Reshaping a minibinder for a Thiobacillus protein

The target was a putative transmembrane protein from Thiobacillus, and the sequence used may represent just one of its domains.

Target sequence: MATIRFLRQAGMLALAFSLFAGSPAAAQNNAEYRVKAGFLYNFIAFTEWPAGVGSRLTLCVHGGHPFNGELHALEGKTVNGRTLSLRHTEGLHQLKGCQVVFVARAAIDSLPRVVDALRGEPVLIVADSPGALDAGAGINLLLRQDRVAFEVNLGATRAARLGLSSKLLRLASEVRR

The starting design was a minibinder of 78 residues: MKMTREEKMILYNFFFLWDSFGNQGLIELLLENPEFKRILKKYFGFDIDESIDPDDPDDPELKELYEILKKYFEEDDE

Folding the sequences together gives this model.
């Protein structure tokens, strides 16, 4: 009789229900941060740190994992005679020794505290959240109609003794003094 | 034949970085990206792993790829 097959079909329907979990939003987030990783590398390549920074640039991703491994290719790369290394951070005390801090959207409320903790340190603070330049980020990434743009706070980057190339500044959607 | 929204986003923004900043380390990073390589192979017929030396800025196939992408975005800018 067909009763055993009916029970197996009910289990298959439950599995089919879970196949709808792969939403376009998840795929878009992967593409977005894959692109932003390229911009982040580029910001590093077009920024000059003071001589005292040494031969290593530590890129800290603060308060989340938005890149989901998209930054792995940056680990150990040489940029302008310095070697990149990655760090994940959750607390302000872990920001010691960072030269670049990307503040994730999930932690954007902490950005004023990140800025305060790093005051006077030669650290490029990068975010991708509305209002991040007002809160003290040096660079903020934007997504407009699937095109990534960025805006720069020159006051913040100069206070950190960072030199941003004129080429980078010419391509910013906004340069705030 | 038709790229998805995500594929167009990757292609546009990676080419923008390449065209605008063009340093060798950036180009190598872009061409190492699995999704960028897949897009270039699927829609443009370029197999990065077989055709191009990303470490050689004078690679004639790298230069050809750049010109093809540049023309693609000039036409797509309608």
């Amino acid at each position: 009789m067909a009763t055993i097959r009916f029970l197996r079909q009910a289990g298959m329907l439950a599995l089919a229900f879970s196949l709808f979990a792969g939403s376009p939003a998840a795929a878009q987030n992967n593409a977005e941060y894959r692109v932003k990783a390229g911009f982040l590398y580029n910001f590093i390549a077009f920024t000059e740190w003071p001589a005292g920074v040494g031969s290593r640039l530590t890129l800290c991703v603060h308060g989340g994992h938005p890149f989901n491994g998209e930054l792995h290719a940056l680990e150990g790369k040489t940029v302008n005679g310095r070697t990149l290394s990655l760090r994940h951070t959750e607390g302000l005390h872990q920001l010691k020794g960072c030269q670049v801090v990307f503040v994730a959207r999930a932690a954007i409320d902490s950005l004023p505290r990140v800025v305060d903790a790093l005051r006077g340190e030669p650290v490029l603070i990068v975010a991708d959240s509305p209002g991040a330049l007002d809160a003290g980020a040096g660079i903020n990434l934007l997504l407009r109609q699937d095109r990534v743009a960025f805006e720069v706070n020159l006051g913040a980057t100069r206070a950190a003794r960072l030199g941003l190339s004129s080429k980078l500044l010419r391509l910013a959607s906004e340069v705030r003094r | 034949m038709k790229m998805t929204r995500e594929e167009k986003m990757i292609l546009y923004n990676f080419f923008f970085l390449w065209d605008s900043f063009g340093n060798q380390g950036l180009i190598e990073l872009l061409l190492e990206n699995p999704e960028f390589k897949r897009i270039l192979k699927k829609y443009f017929g370029f197999d990065i792993d077989e055709s191009i030396d990303p470490d050689d800025p004078d690679d004639p196939e790298l230069k050809e790829l750049y010109e093809i992408l540049k023309k693609y975005f000039e036409e797509d800018d309608e």

The site on the target was largely helical. It ran from Q28 and A31 past R34, V35, G38, F39, Y41 and N42 to F46, with A73, L74, K77, D146 to V148, and K167, L168 and L171 nearby. The binder met it mainly with its first two helices.

All structures and binding effects described here were computed, and none was measured. At each step, a script made one or two replacements in the running best, which to begin with was the starting design.

The first step, G25F in the binder's second helix, was predicted to be detrimental to binding. Glycine had only grazed the target's Y41, whereas phenylalanine packed against it. Elsewhere, though, the binder's N13 lost its contact with the target's R147, so the added bulk may have disturbed the wider fit.

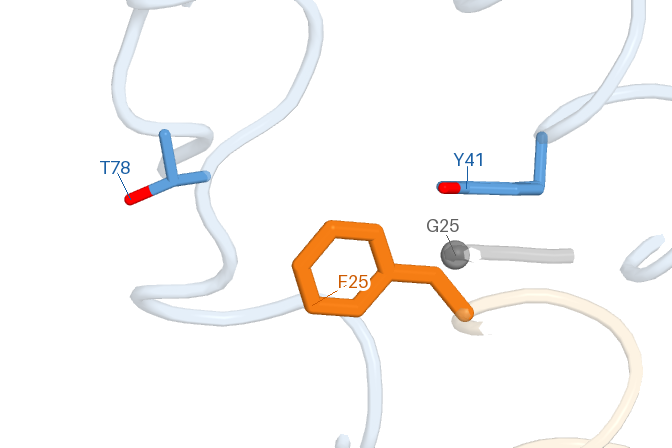
G25F near the target's Y41 and T78, with the old side chain gray, the new one orange and target residues blue. Each close-up shows one of several predicted models, with close polar atoms joined by dashes; the description keeps to bonds found in a majority of the models.

Swapping in L17N and N23P gave a much weaker binder in the model. Leucine in the first helix had lain against the target's G38, F39 and N42. Asparagine kept F39 and hydrogen-bonded to N42, while proline gave up the following loop's light contacts. The pose shifted, and the binder's F14 and L29 lost packing. Either a polar group on a greasy patch or a stiffened loop could have been responsible.

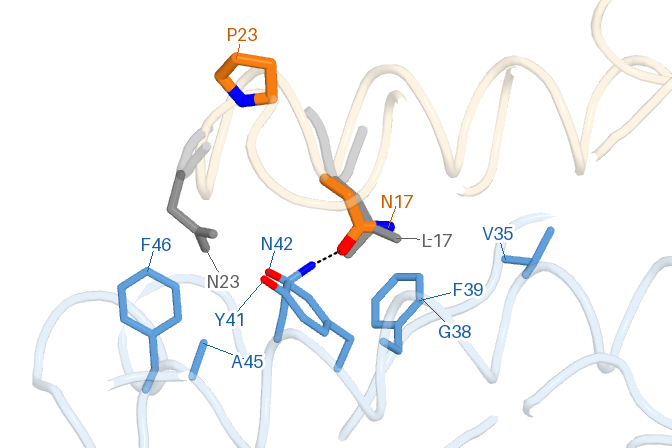
L17N and N23P with the target's G38, F39, Y41, N42 and F46.

Predicted binding by the F14L variant trailed that of the running best. The phenylalanine, in the first helix, had rested on the target's R34 and V35, but leucine only brushed V35. A flat ring probably covered the arginine's long side chain better.

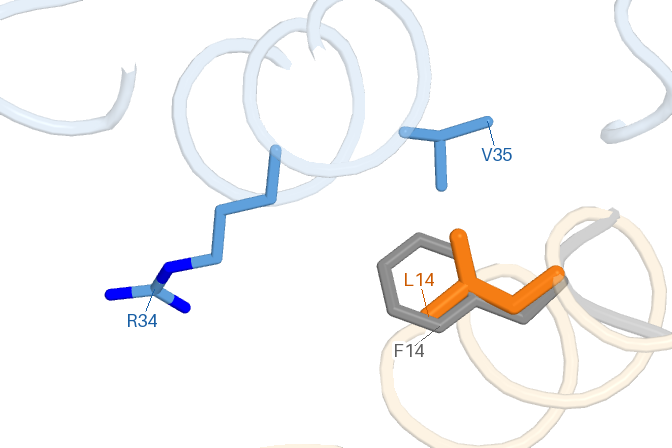
F14L beside the target's R34 and V35.

With I10V and L29R, modelled binding appeared diminished. The shorter valine in the first helix loosened the contact with the target's A31. In the second helix, leucine had nestled among the target's Y41, A73, L74 and K77, whereas arginine merely skimmed Y41 and L74. The pose moved and shed other contacts. Both replacements thinned the nonpolar packing, so neither could be singled out.

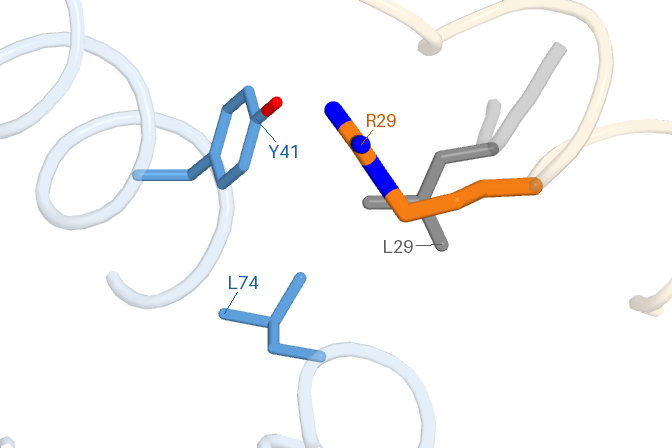
L29R with the target's Y41 and L74, the old binder overlaid on the new pose.

In silico, Y12F with N13H lowered affinity sharply, leaving no reliable bound arrangement. In the first helix, tyrosine had leaned on the target's R147. The asparagine had packed against the target's V35, R147 and V148 and hydrogen-bonded to the backbone of D146 and V148. Histidine may have been unable to reproduce that geometry, though the pairing left the cause open.

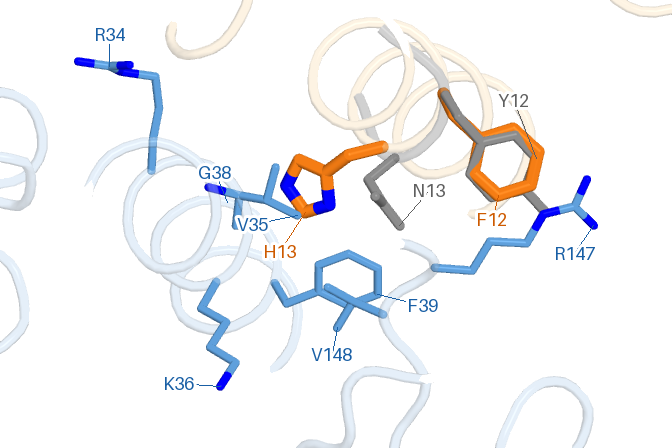
N13H and Y12F overlaid on the earlier pose, near the target's V35, R147 and V148.

As for E6D with E35D, predicted binding suffered. Shortening the binder's E6, in the first helix, kept its contact with the target's A31 but lost Q28. In the third helix, the new D35 gained a salt bridge to the target's R34, while the binder's N13 slipped off the target's R147. An extra charge pair did not guarantee a better design.

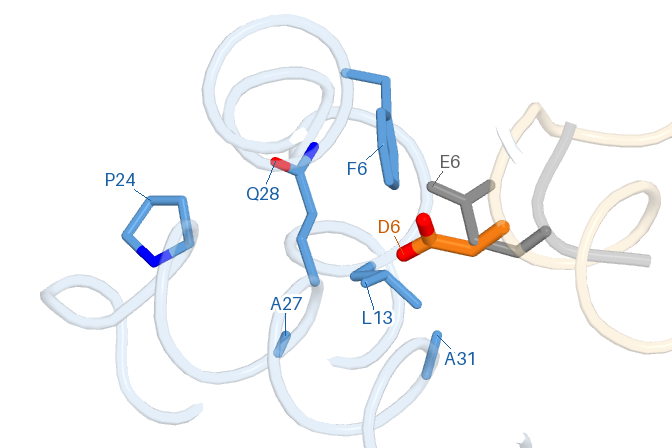
E6D near the target's A27, Q28 and A31.

The combination of F21T and L29E was likely to be highly detrimental to binding, and the model could not place the binder with confidence. The phenylalanine, just past position 20 at the end of the first helix, had touched the target's N42, F46, K167, L168 and L171. The leucine had occupied the patch by the target's Y41 and L74. Trading two well-packed hydrophobic groups for polar ones plausibly removed too much support.

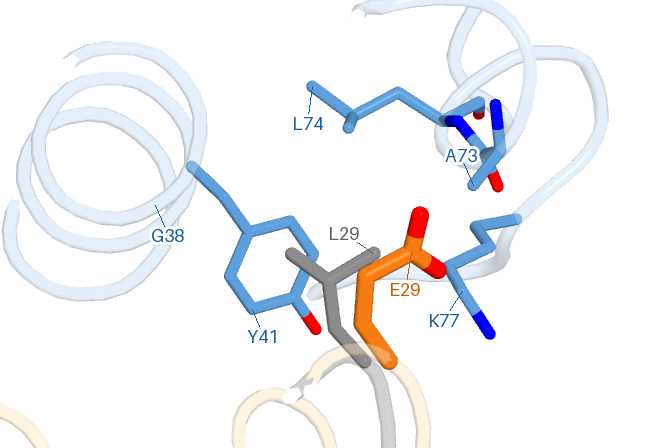
L29E overlaid on the earlier pose, among the target's Y41, A73, L74 and K77.

With F14I swapped in, the design ended up a weaker binder by prediction. Isoleucine made no lasting contact with the target, where the ring had reached R34 and V35. Like leucine, it suggested that being hydrophobic was not enough here.

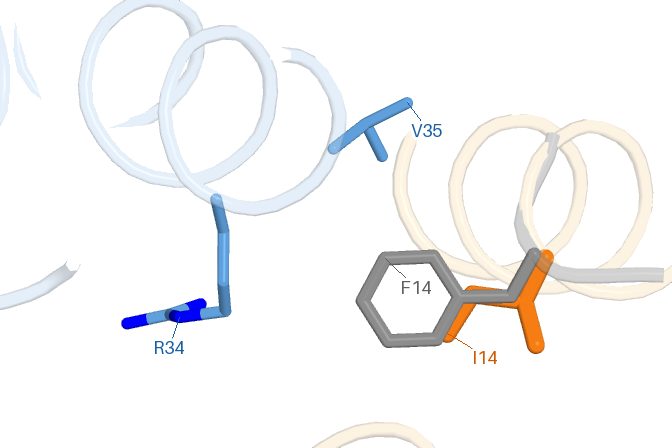
F14I beside the target's R34 and V35.

For the N13I and G25W variant, computed binding fell far behind the running best, with no dependable pose. Isoleucine could not make the asparagine's side-chain hydrogen bonds to the target's backbone, and tryptophan put a very large ring where glycine had just skirted the target's Y41. Either could have unseated the binder.

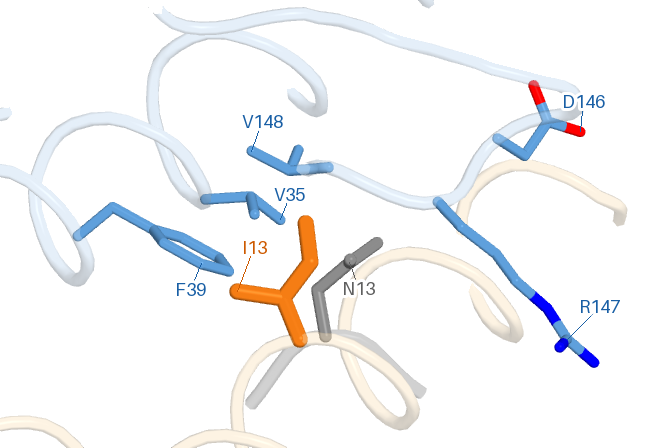
N13I overlaid on the earlier pose, near the target's V35, D146, R147 and V148.

In the presence of F16W and N23D, predicted binding appeared enhanced. Tryptophan in the first helix kept the phenylalanine's contact with the target's F39 and also reached L171. In the loop, aspartate settled against the target's F46, which asparagine had only brushed. The broader ring may have covered more hydrophobic surface, but the credit could not be divided. Both replacements were carried forward into a new running best.

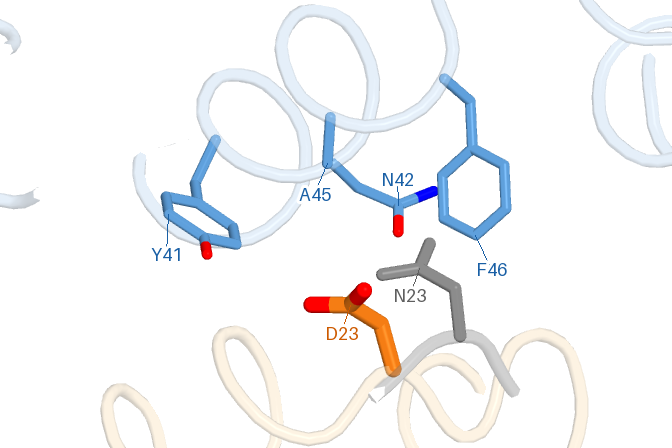
N23D with the target's Y41, N42, A45 and F46.

In silico, Y12F with G25S lowered affinity. Phenylalanine still packed on the target's R147, and serine, like glycine, hardly met the target's Y41. Elsewhere, the binder's M9 came away from the target's L143, and its L29 from the target's A73. The contacts at the replaced positions did not explain the result, although every variant that gave up G25 had fared worse.

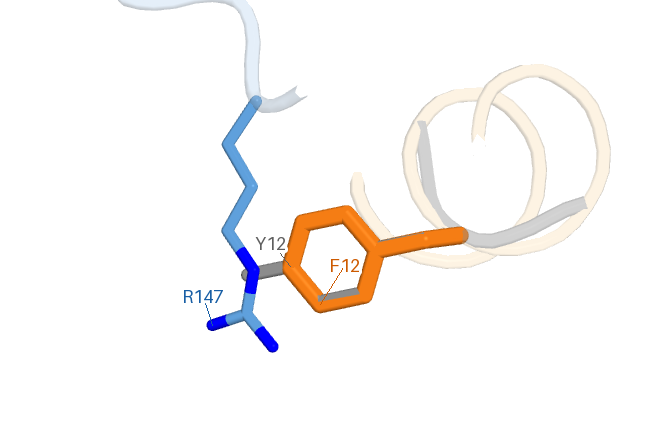
Y12F beside the target's R147.

When it came to L26F, modelled binding improved. Leucine in the second helix had touched only the target's Y41, whereas phenylalanine spread across G38, Y41 and N42. Glycine leaves open space on a helix surface, which the ring probably filled. The binder's D23 gained packing and a hydrogen bond with the target's Y41, and the backbone of its G25 bonded to the target's K77. A few contacts disappeared, including the salt bridge from the binder's E32 to that lysine. L26F joined the running best.

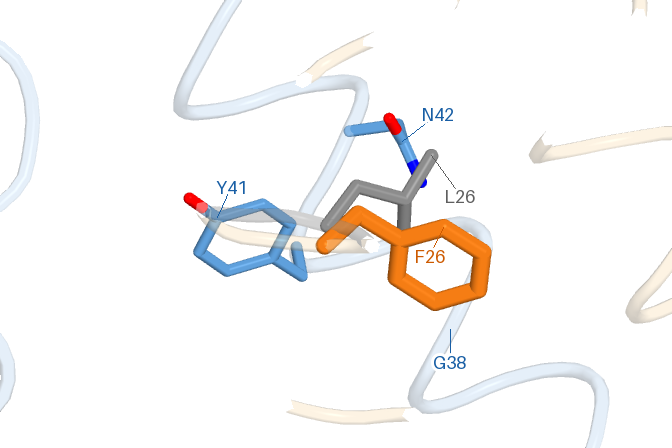
L26F against the target's G38, Y41 and N42.

Together, R5V and F26Y were predicted to be very harmful to binding, and no convincing pose emerged. Valine removed the first helix's salt bridge to the target's D146. Tyrosine added a hydroxyl to the ring lying on the target's G38, Y41 and N42, where it might have lacked room or a partner. The two effects could not be separated.

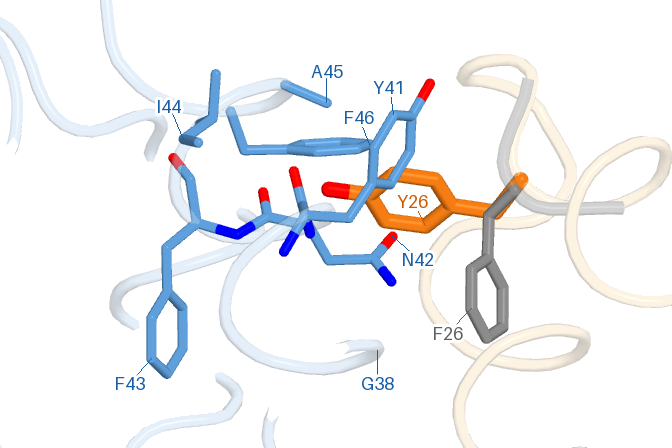
F26Y overlaid on the earlier pose, near the target's G38, Y41 and N42.

Swapping in E6V left the design binding much like the running best in the model. Valine kept the contact with the target's Q28 and lost A31. The negative charge at this position seemed dispensable, but with no gain the replacement was not kept.

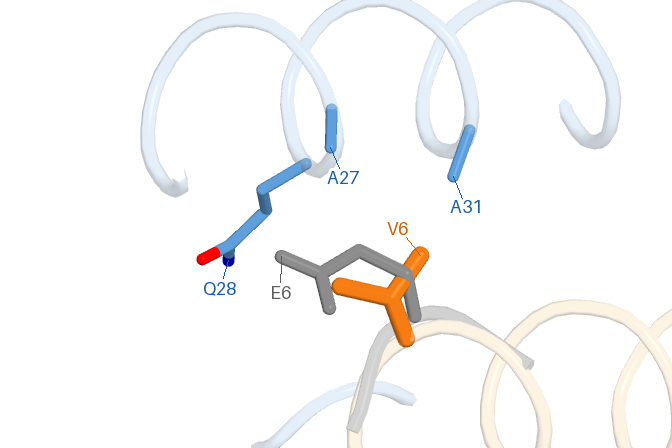
E6V near the target's A27, Q28 and A31.

Computed binding by the N33D and D76N variant resembled that of the running best. Aspartate turned a glancing loop contact with the target's R34 into a salt bridge, while position 76, in the fourth helix, stayed clear of the target. The binder's D23 lost its packing on the target's Y41. Once more, a new charge pair with R34 came with no net benefit, and neither replacement was retained.

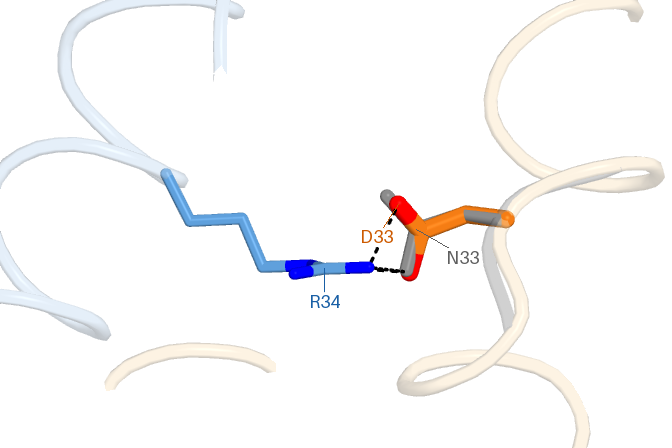
N33D beside the target's R34.

With F14Y, predicted binding appeared unaffected. Tyrosine rested on the target's R34 as phenylalanine had, although the binder's D23 again lost packing on the target's Y41. Set against the leucine and isoleucine results, this pointed to the aromatic ring as the useful feature. The running best kept F14.

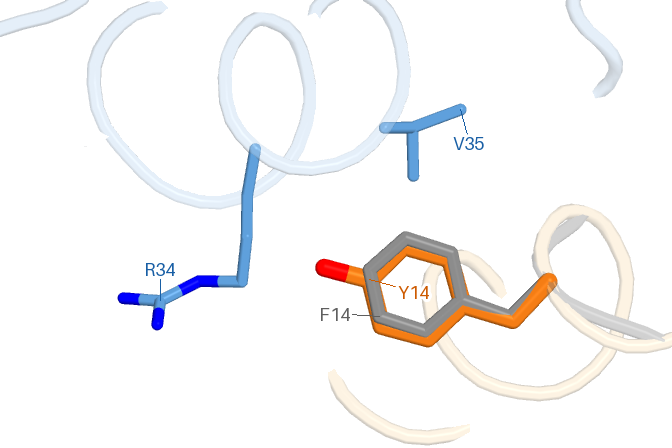
F14Y with the target's R34 and V35, the old binder overlaid on the new pose.

In silico, S20N made no real difference to affinity. Serine and asparagine both touched the target's L171 from late in the first helix, so either small polar residue seemed adequate. Serine stayed.

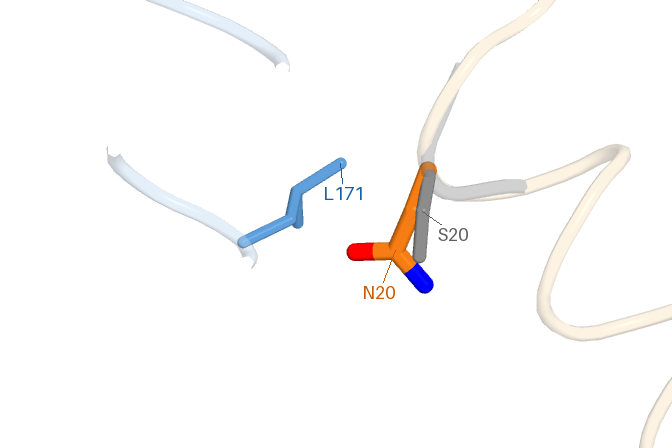
S20N beside the target's L171.

As for N13W, predicted binding suffered badly, and the binder had no trustworthy pose. Asparagine had fitted against the target's V35 and V148 while hydrogen-bonding to the backbone of D146 and V148. Tryptophan was probably too large and wrongly shaped to do the same. Made alone, this replacement showed that a change at position 13 could by itself undo the modelled complex, consistent with the histidine and isoleucine variants.

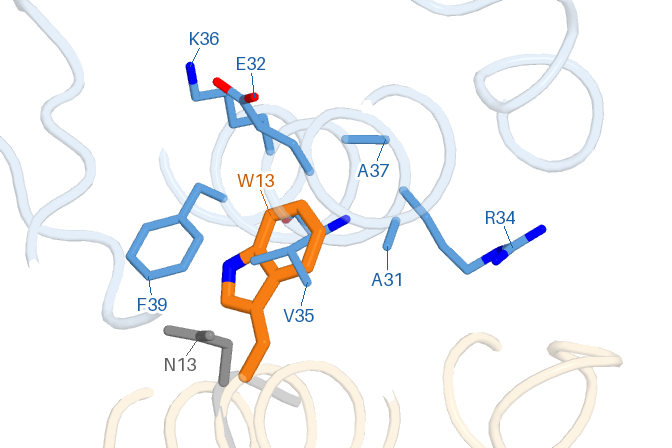
N13W overlaid on the earlier pose, near the target's A31, R34, V35 and F39.

The best design overall carried F16W, N23D and L26F. It was predicted to bind far better than the start, with a confidently modelled interface.

Final sequence: MKMTREEKMILYNFFWLWDSFGDQGFIELLLENPEFKRILKKYFGFDIDESIDPDDPDDPELKELYEILKKYFEEDDE

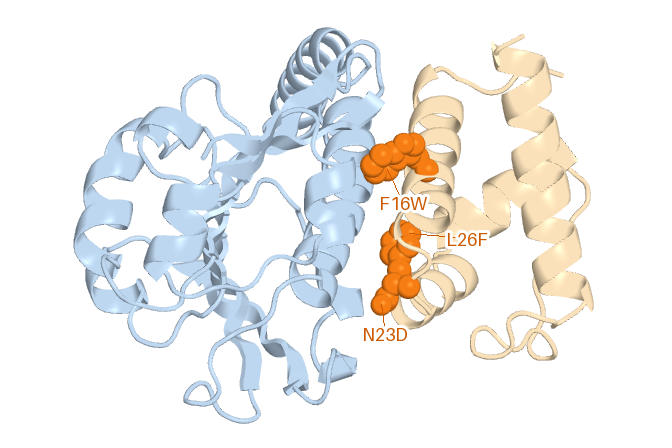
The final complex, with the target pale blue, the binder pale orange and side chains that differ from the start as orange spheres.

For this target, the predictions favor a compact polar anchor alongside broad hydrophobic packing. The anchor is asparagine at binder position 13, bonded to the target's backbone at D146 and V148. The packing calls for an aromatic ring at 14 against the target's R34 and phenylalanine at 26 over the target's G38, Y41 and N42. Tryptophan at 16, spanning the target's F39 and L171, and aspartate at 23, by the target's Y41 and F46, are favored as a pair.

On evidence from paired replacements only, the predictions also favor keeping the binder's L17, F21 and L29 hydrophobic and its R5 opposite the target's D146. Positions 6 and 20 show some tolerance. They argue against replacing N13, putting aliphatic side chains at 14, giving up glycine at 25, or counting on extra salt bridges to the target's R34.